The target was acylphosphatase, with the sequence MTDSVRLSVWVHGRVQGVGFRWWTRSRALELGLTGFARNTRDGRVHVIAEGPRDRCDKLLALLRSGNTPGRVDLVVEDWGAAQGELTGFEER

The starting binder was a nanobody, with the sequence QVQLVESGGGLVQAGGSLRLSCAASGRTSSITVTGWFRQAPGKERESVAAILHSSGRTHYADSVKGRFTISRDNSKNTVYLQMNSLKPEDTAVYYCAAIARLSSSITDYKLYWGQGTQVTVSS

Predicted complex (target, then binder):
Amino acid sequence: MTDSVRLSVWVHGRVQGVGFRWWTRSRALELGLTGFARNTRDGRVHVIAEGPRDRCDKLLALLRSGNTPGRVDLVVEDWGAAQGELTGFEER
Amino acid sequence: QVQLVESGGGLVQAGGSLRLSCAASGRTSSITVTGWFRQAPGKERESVAAILHSSGRTHYADSVKGRFTISRDNSKNTVYLQMNSLKPEDTAVYYCAAIARLSSSITDYKLYWGQGTQVTVSS
């Protein structure tokens, strides 16, 4: 029936301090996804999103669109089953 | 294609209030979300509040919940930040930000920034 998935994305580039997490959260909320976008110590942003596969696909396309804040150099994605623990979409 | 101009900043004593305005011009109908950020000296810019244009839903940073209110006057293309119970820690340059849809493509969104307005809260 409804199959929620988990999208885990590591975003490389000039993506910290430029509004990237806020932009990502705003898009994810409009898509009805739960999860978070967090800055990592090594300068990447880690995005976790859960929800319908087609909505997660749209978020991934947005992250690769060339219209993000900053500059995205590489997007590494991994897919799994939704864990169902997340509420809302946060900046961390 | 979208321009944002903040106003309403200034000097205020702790416990006081200010209302910031963010006036949008250009392709304002394409804006999907407007928010406020702030940046204190030596710190990174942080999100403060946001309003989604389609639903009117609002979001706030934990540090300002209950004290700040974001609102939108669609007829004037203006978003406001009402800041009550101000603290010295709220001292920062406040920036308006908006995300606008650039085309019919559902992946074509851009972030725009205003120039900032200074808020200084003295004790």

The site centred on a target helix bearing W22, W23, R25, R27 and L29, and extended to A61, L62 and S65 on another helix, the loop residues G19, N67 and P69, and E91 on a strand. The nanobody met it with its three CDR loops and part of its framework. Residues are numbered sequentially along each chain, without an antibody numbering scheme. All structures and binding effects were computed, and none was tested experimentally. Each round was compared with the baseline, the best design up to that point.

## Round 1: I99F

I99F altered a CDR3 residue that lay against target W22 and W23. The replacement was predicted to be strongly affinity-reducing. The variant could not be placed reliably on the target, perhaps because a rigid ring did not fit beside the tryptophans.

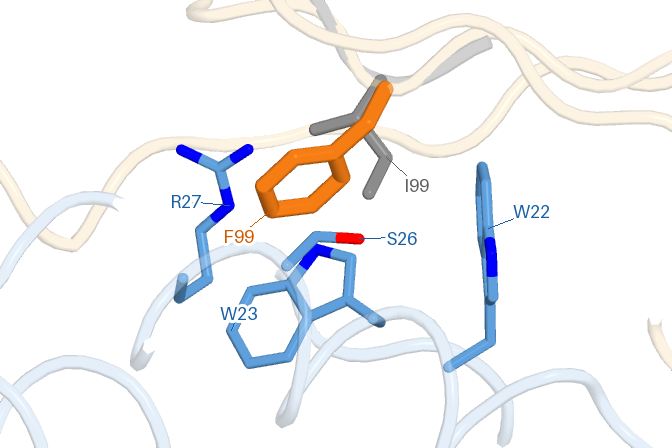
I99F laid onto the earlier pose near target W22, W23, S26 and R27, with the old side chain gray, the new one orange and target residues blue. These views use one predicted model apiece and draw its polar contacts as dashes; the description keeps to bonds found in a majority of the models.

## Round 2: K110T

K110T shortened a CDR3 side chain with no consistent target contact. In summary, the predicted change was neutral. Threonine found no partner either, and the loss of contacts from binder I106 to target K58 and binder D108 to target N67 apparently cost little. The baseline stood.

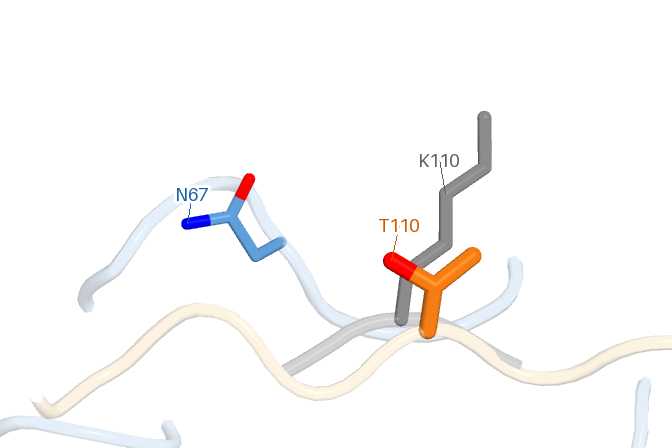
K110T beside target N67.

## Round 3: T34V

T34V exchanged a hydroxyl for a methyl at a CDR1 position that only grazed target W22. With it, predicted affinity stayed about where it was. Valine, similar in shape, made the same marginal contact and was not adopted.

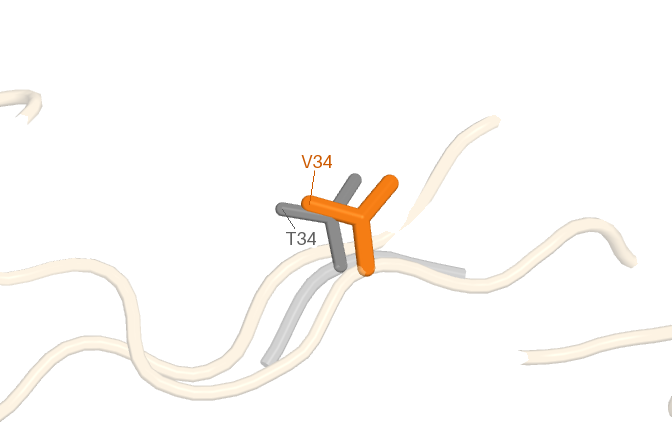
T34V, with no target residue close enough to draw.

## Round 4: Y109R

Y109R replaced a CDR3 ring resting on target W23, R27 and L62. It was modelled as sharply affinity-reducing. No dependable binding mode emerged, plausibly because a positive charge suited neither the nonpolar surface nor the target's nearby arginine.

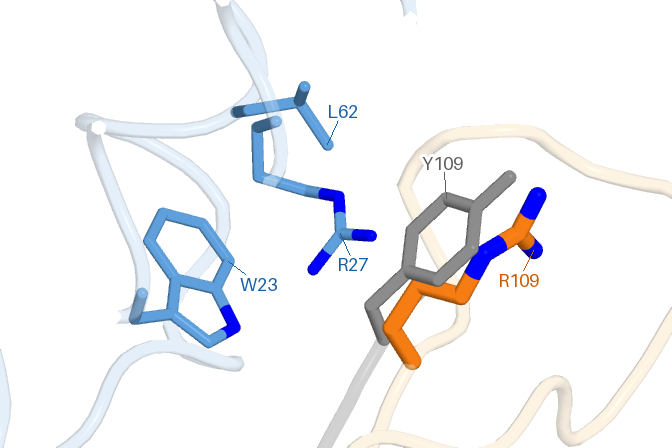
Y109R with target W23, R27 and L62.

## Round 5: L111P

L111P changed a CDR3 leucine that contacted target G19, W22 and P69. The prediction was an improvement, and the variant became the baseline. Proline kept only the P69 contact, but binder F37 and W113 now reached target G19, and binder K110 met target N67. Binder A50 loosened from target W22, and binder D108 lost its hydrogen bond to target N67. Proline's constrained backbone may have reseated the loop favorably.

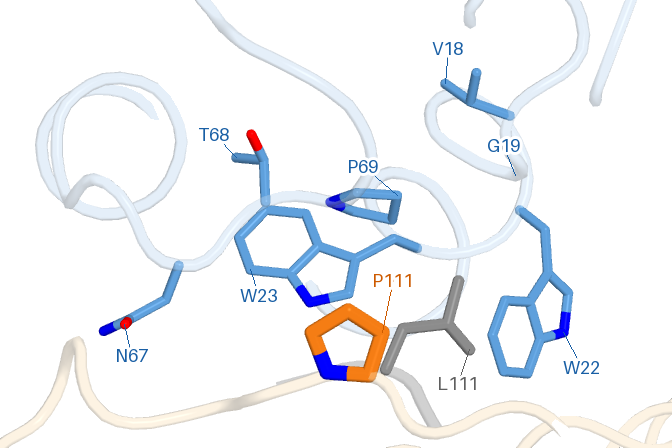
L111P among target G19, W22, W23, N67 and P69.

## Round 6: A50Y and A97Y

A50Y in CDR2 and A97Y in CDR3 enlarged alanines that respectively brushed and pressed against target W22. With the pair, predicted affinity fell steeply. The complex became uncertain, suggesting crowding around the tryptophan, although neither replacement could be blamed individually.

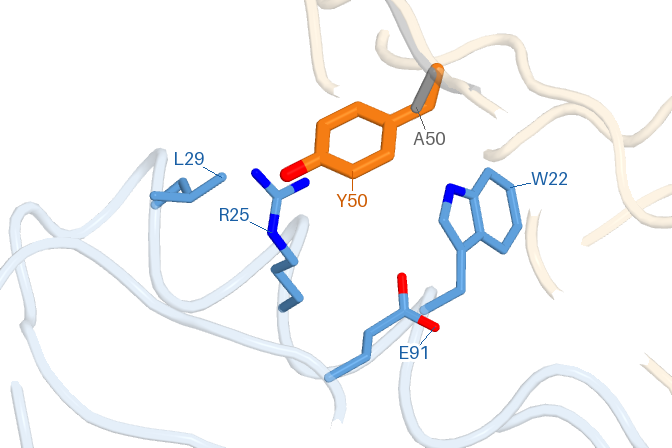
A50Y laid onto the earlier pose near target W22, R25, L29 and E91.

## Round 7: D108E

D108E lengthened an acidic CDR3 residue that by then only skimmed target N67. It was predicted to be affinity-reducing. The variant had no trustworthy placement, a result that so slight an original contact did not explain.

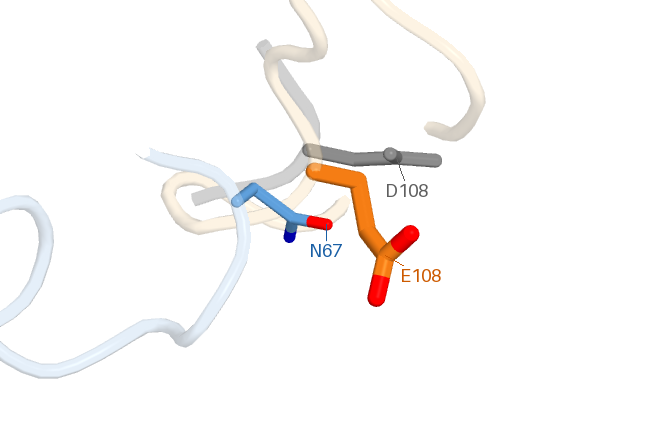
D108E beside target N67.

## Round 8: T107W

T107W replaced a CDR3 threonine nestled against target A61, L62 and S65, with its backbone hydrogen-bonded to target N67. The computed result was a large setback. The model settled on no convincing arrangement, probably because the indole was too bulky for this close approach to the helix.

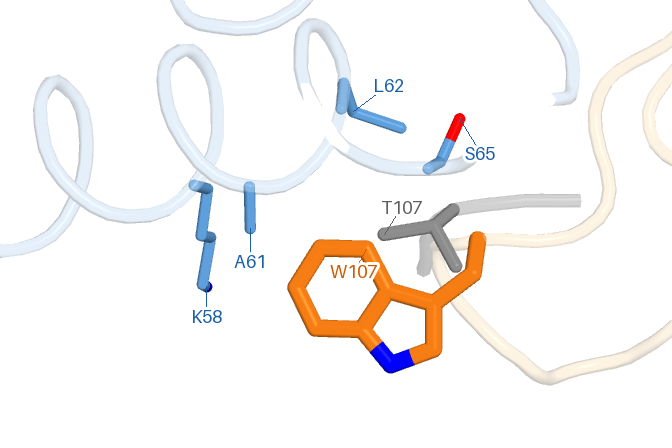
T107W with target K58, A61, L62 and S65.

## Round 9: P111Q

P111Q altered the CDR3 proline lying against target P69. With glutamine, expected affinity dropped sharply, and the binder's position became unclear. Since both leucine and proline had been accommodated, the polar amide was probably ill suited to this largely nonpolar patch.

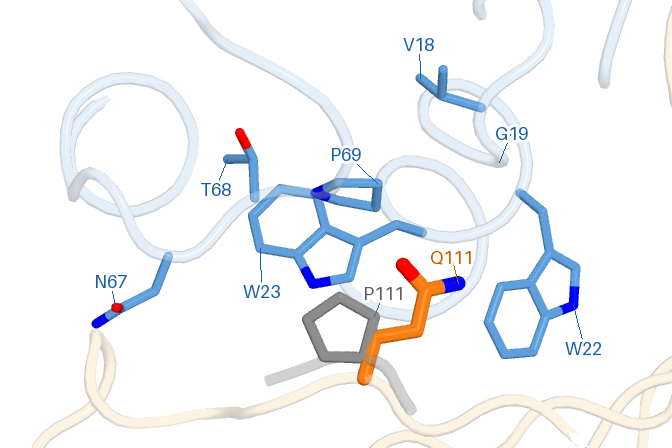
P111Q among target G19, W22, W23, N67 and P69.

## Round 10: I99T

I99T made the CDR3 residue against target W22 and W23 smaller and more polar. It was computed to be strongly affinity-reducing, with no credible bound structure. Taken with I99F, this suggested that the tryptophans required isoleucine's particular size as well as its hydrophobicity.

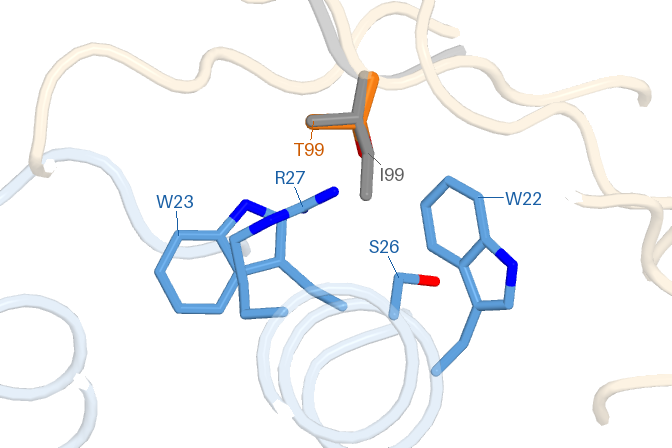
I99T with target W22, W23, S26 and R27.

## Round 11: I106P and Y109F

I106P and Y109F both lay in CDR3. Binder I106 had contacted target K58, while binder Y109 leaned on target R27 and L62 and formed a backbone hydrogen bond to target W23. Overall, the modelled change was neutral, and neither was retained. Proline only brushed target L62, whereas phenylalanine preserved the tyrosine's contacts, suggesting that the hydroxyl was dispensable.

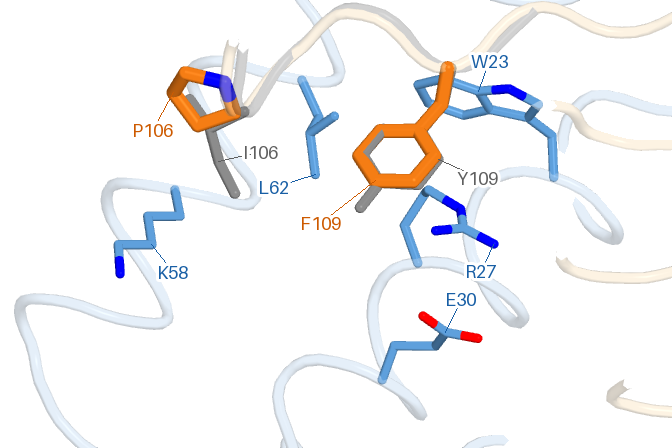
Y109F and I106P with target W23, R27, E30, K58 and L62.

## Round 12: I99E and T107N

I99E and T107N changed the CDR3 residues facing, respectively, target W22 and W23 and target A61, L62, S65 and N67. With both, predicted affinity fell greatly, and no secure pose was found. Burying a carboxylate against the tryptophans was a plausible cause, but the asparagine's share could not be separated.

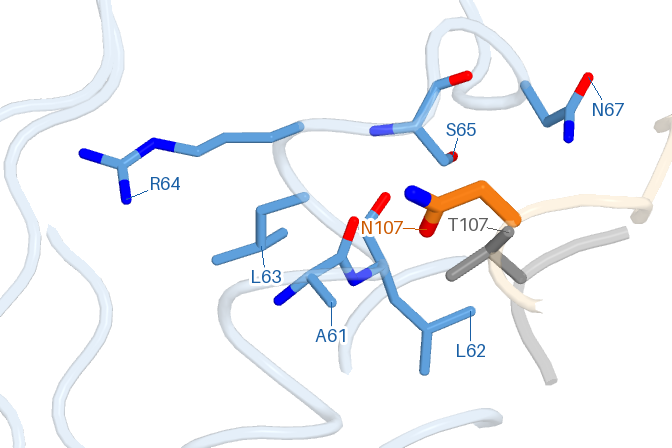
T107N laid onto the earlier pose near target A61, L62, S65 and N67.

## Round 13: A50L

A50L enlarged the CDR2 alanine that scarcely reached target W22. It was predicted to be affinity-enhancing and entered the baseline. Leucine lightly touched target W22, R25 and S26, while binder V33 lost its contact with W22. The longer nonpolar side chain may have filled spare room along the helix.

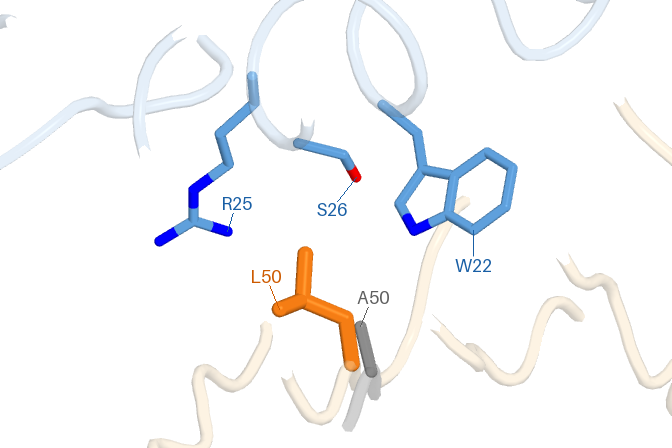
A50L with target W22, R25 and S26.

## Round 14: S55N

S55N changed a CDR2 serine that had no persistent target contact. The computed outcome was an improvement, and the replacement was carried forward. Asparagine also lacked a steady partner, so the contacts did not account for the gain.

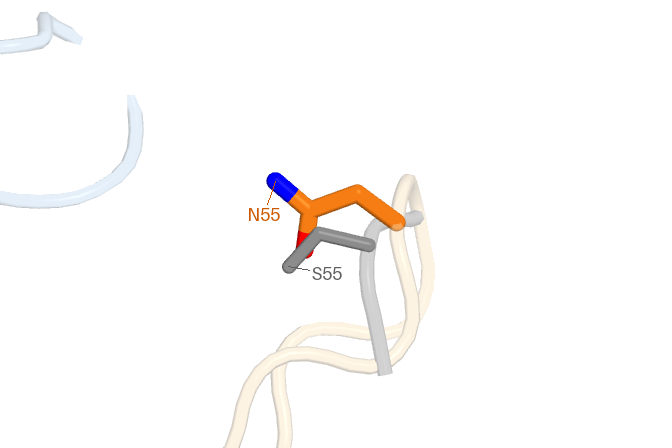
S55N, with no target residue close enough to draw.

## Round 15: A97D

A97D introduced a charge at the CDR3 alanine lying against target W22. With it, modelled affinity fell heavily. The binder could not be positioned with confidence, probably because aspartate was both larger and costly to remove from water.

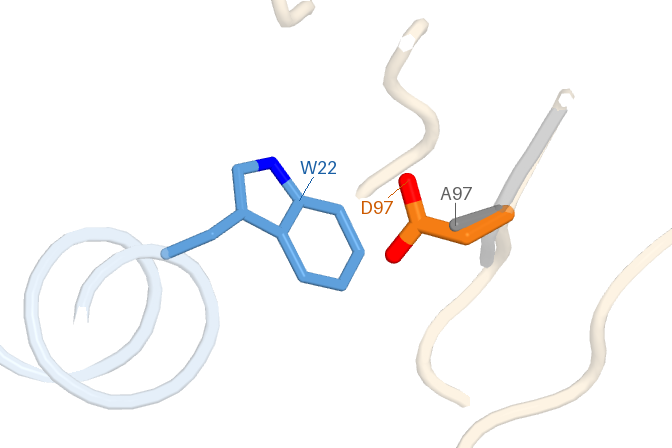
A97D laid onto the earlier pose beside target W22.

## Round 16: L52F and G56D

L52F and G56D both lay in CDR2, where the leucine contacted target E30 and the glycine had no regular partner. The pair was predicted to be affinity-neutral and was not kept. Phenylalanine spread across target S26, L29 and E30, while aspartate made no steady contact. Binder V33 lost target S26 and binder F37 lost target G19, possibly offsetting the ring's wider coverage.

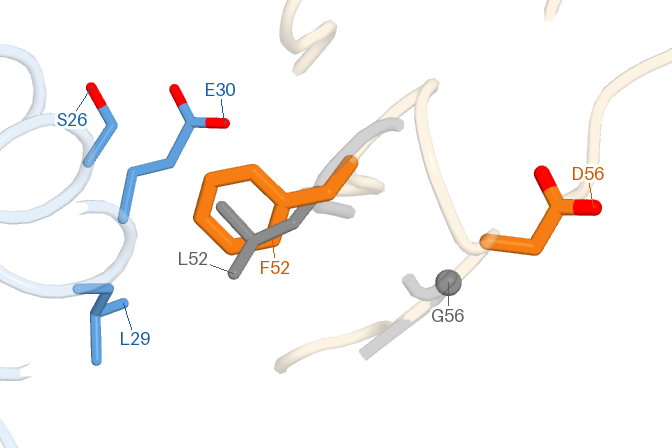
L52F and G56D with target S26, L29 and E30.

## Round 17: L50A

L50A reversed the earlier CDR2 replacement, whose leucine now sat firmly against target W22 and L29. The prediction was a setback, so leucine stayed. Alanine only grazed W22, and contacts from binder H59 to target L29 and binder W113 to target G19 disappeared. Binder V33 gained target W22 and binder E44 gained target G17, apparently without compensating. This supported a space-filling role for leucine.

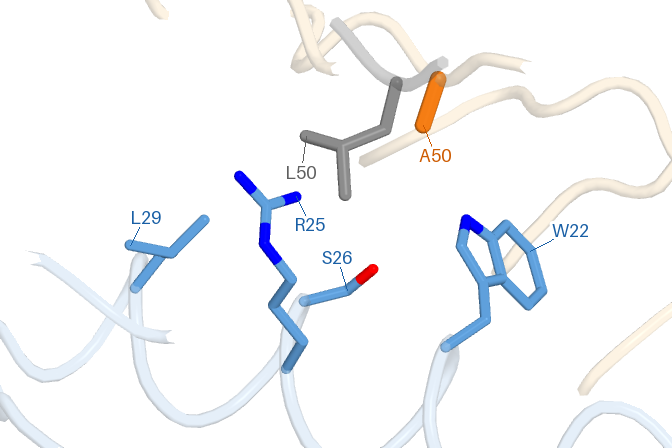
L50A with target W22, R25, S26 and L29.

## Round 18: A97Q

A97Q placed a long, uncharged polar side chain at the CDR3 alanine adjoining target W22. With glutamine, expected affinity fell markedly, and the bound arrangement was unresolved. Charge alone was therefore unlikely to explain A97D, and limited space or poor tolerance of polarity fitted both results.

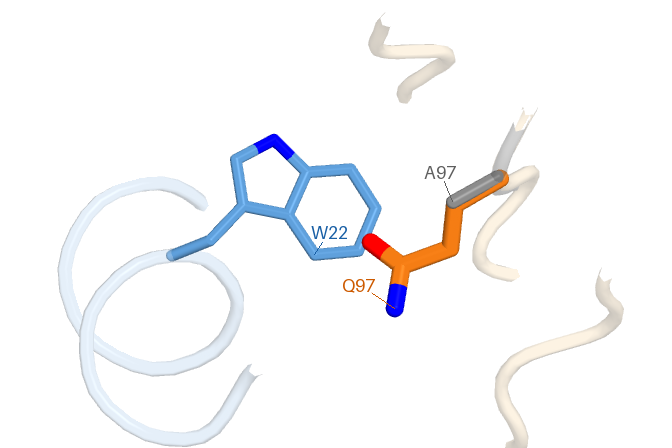
A97Q laid onto the earlier pose beside target W22.

## Round 19: Y109V and P111M

Y109V and P111M were combined in CDR3. The tyrosine had contacted target R27 and L62, with a backbone hydrogen bond to target W23, and the proline then touched target W23 and P69. The pair was predicted to be strongly affinity-enhancing and became the baseline.

Valine rested on target W23 alone, while methionine spanned target W22, W23 and P69. Binder T32 gained a hydrogen bond to target E30, binder A49 gained a backbone hydrogen bond to target W22, and binder V33 returned to W22. Contacts from binder A97 to target W22 and binder W113 to target G19 were lost. The smaller valine and flexible methionine may have let the binder settle around the tryptophans, but neither was tested alone.

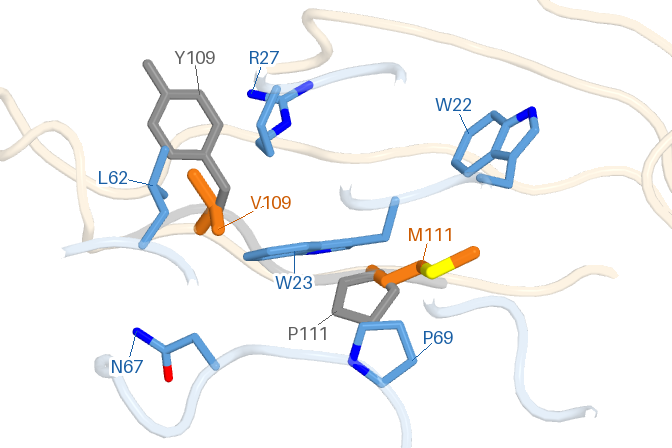
Y109V and P111M with target W22, W23, R27, L62, N67 and P69.

The best design overall carried A50L, S55N, Y109V and L111M relative to the start. It was predicted to bind far better, with a confidently modelled interface, and had the sequence QVQLVESGGGLVQAGGSLRLSCAASGRTSSITVTGWFRQAPGKERESVALILHSNGRTHYADSVKGRFTISRDNSKNTVYLQMNSLKPEDTAVYYCAAIARLSSSITDVKMYWGQGTQVTVSS

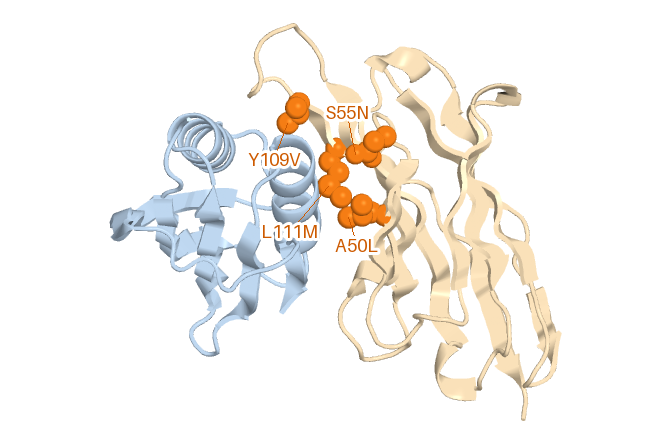
The final complex, with the target pale blue, the binder pale orange and side chains differing from the start as orange spheres.

Taken together, the predictions favored a fitted nonpolar surface around target W22 and W23, supplied by binder V33, F37, L50, I99, V109 and M111. Isoleucine was preferred at binder position 99, and leucine over alanine at 50, where it also reached target R25 and L29. Nonpolar residues suited 109 and 111, most of all valine and methionine together. Compact binder T107 fitted target A61, L62 and S65 while its backbone bonded to target N67. Further hydrogen bonds joined binder T32 to target R27 and E30, and binder S47 to target E91. Asparagine at binder position 55 was favored for no evident structural reason.

The models disfavored larger polar or charged replacements for binder A97, phenylalanine or threonine at 99, tryptophan at 107, glutamate at 108, arginine at 109 and glutamine at 111. Near the target's tryptophans, they generally rewarded aliphatic side chains sized to the available space over added rings or polar groups.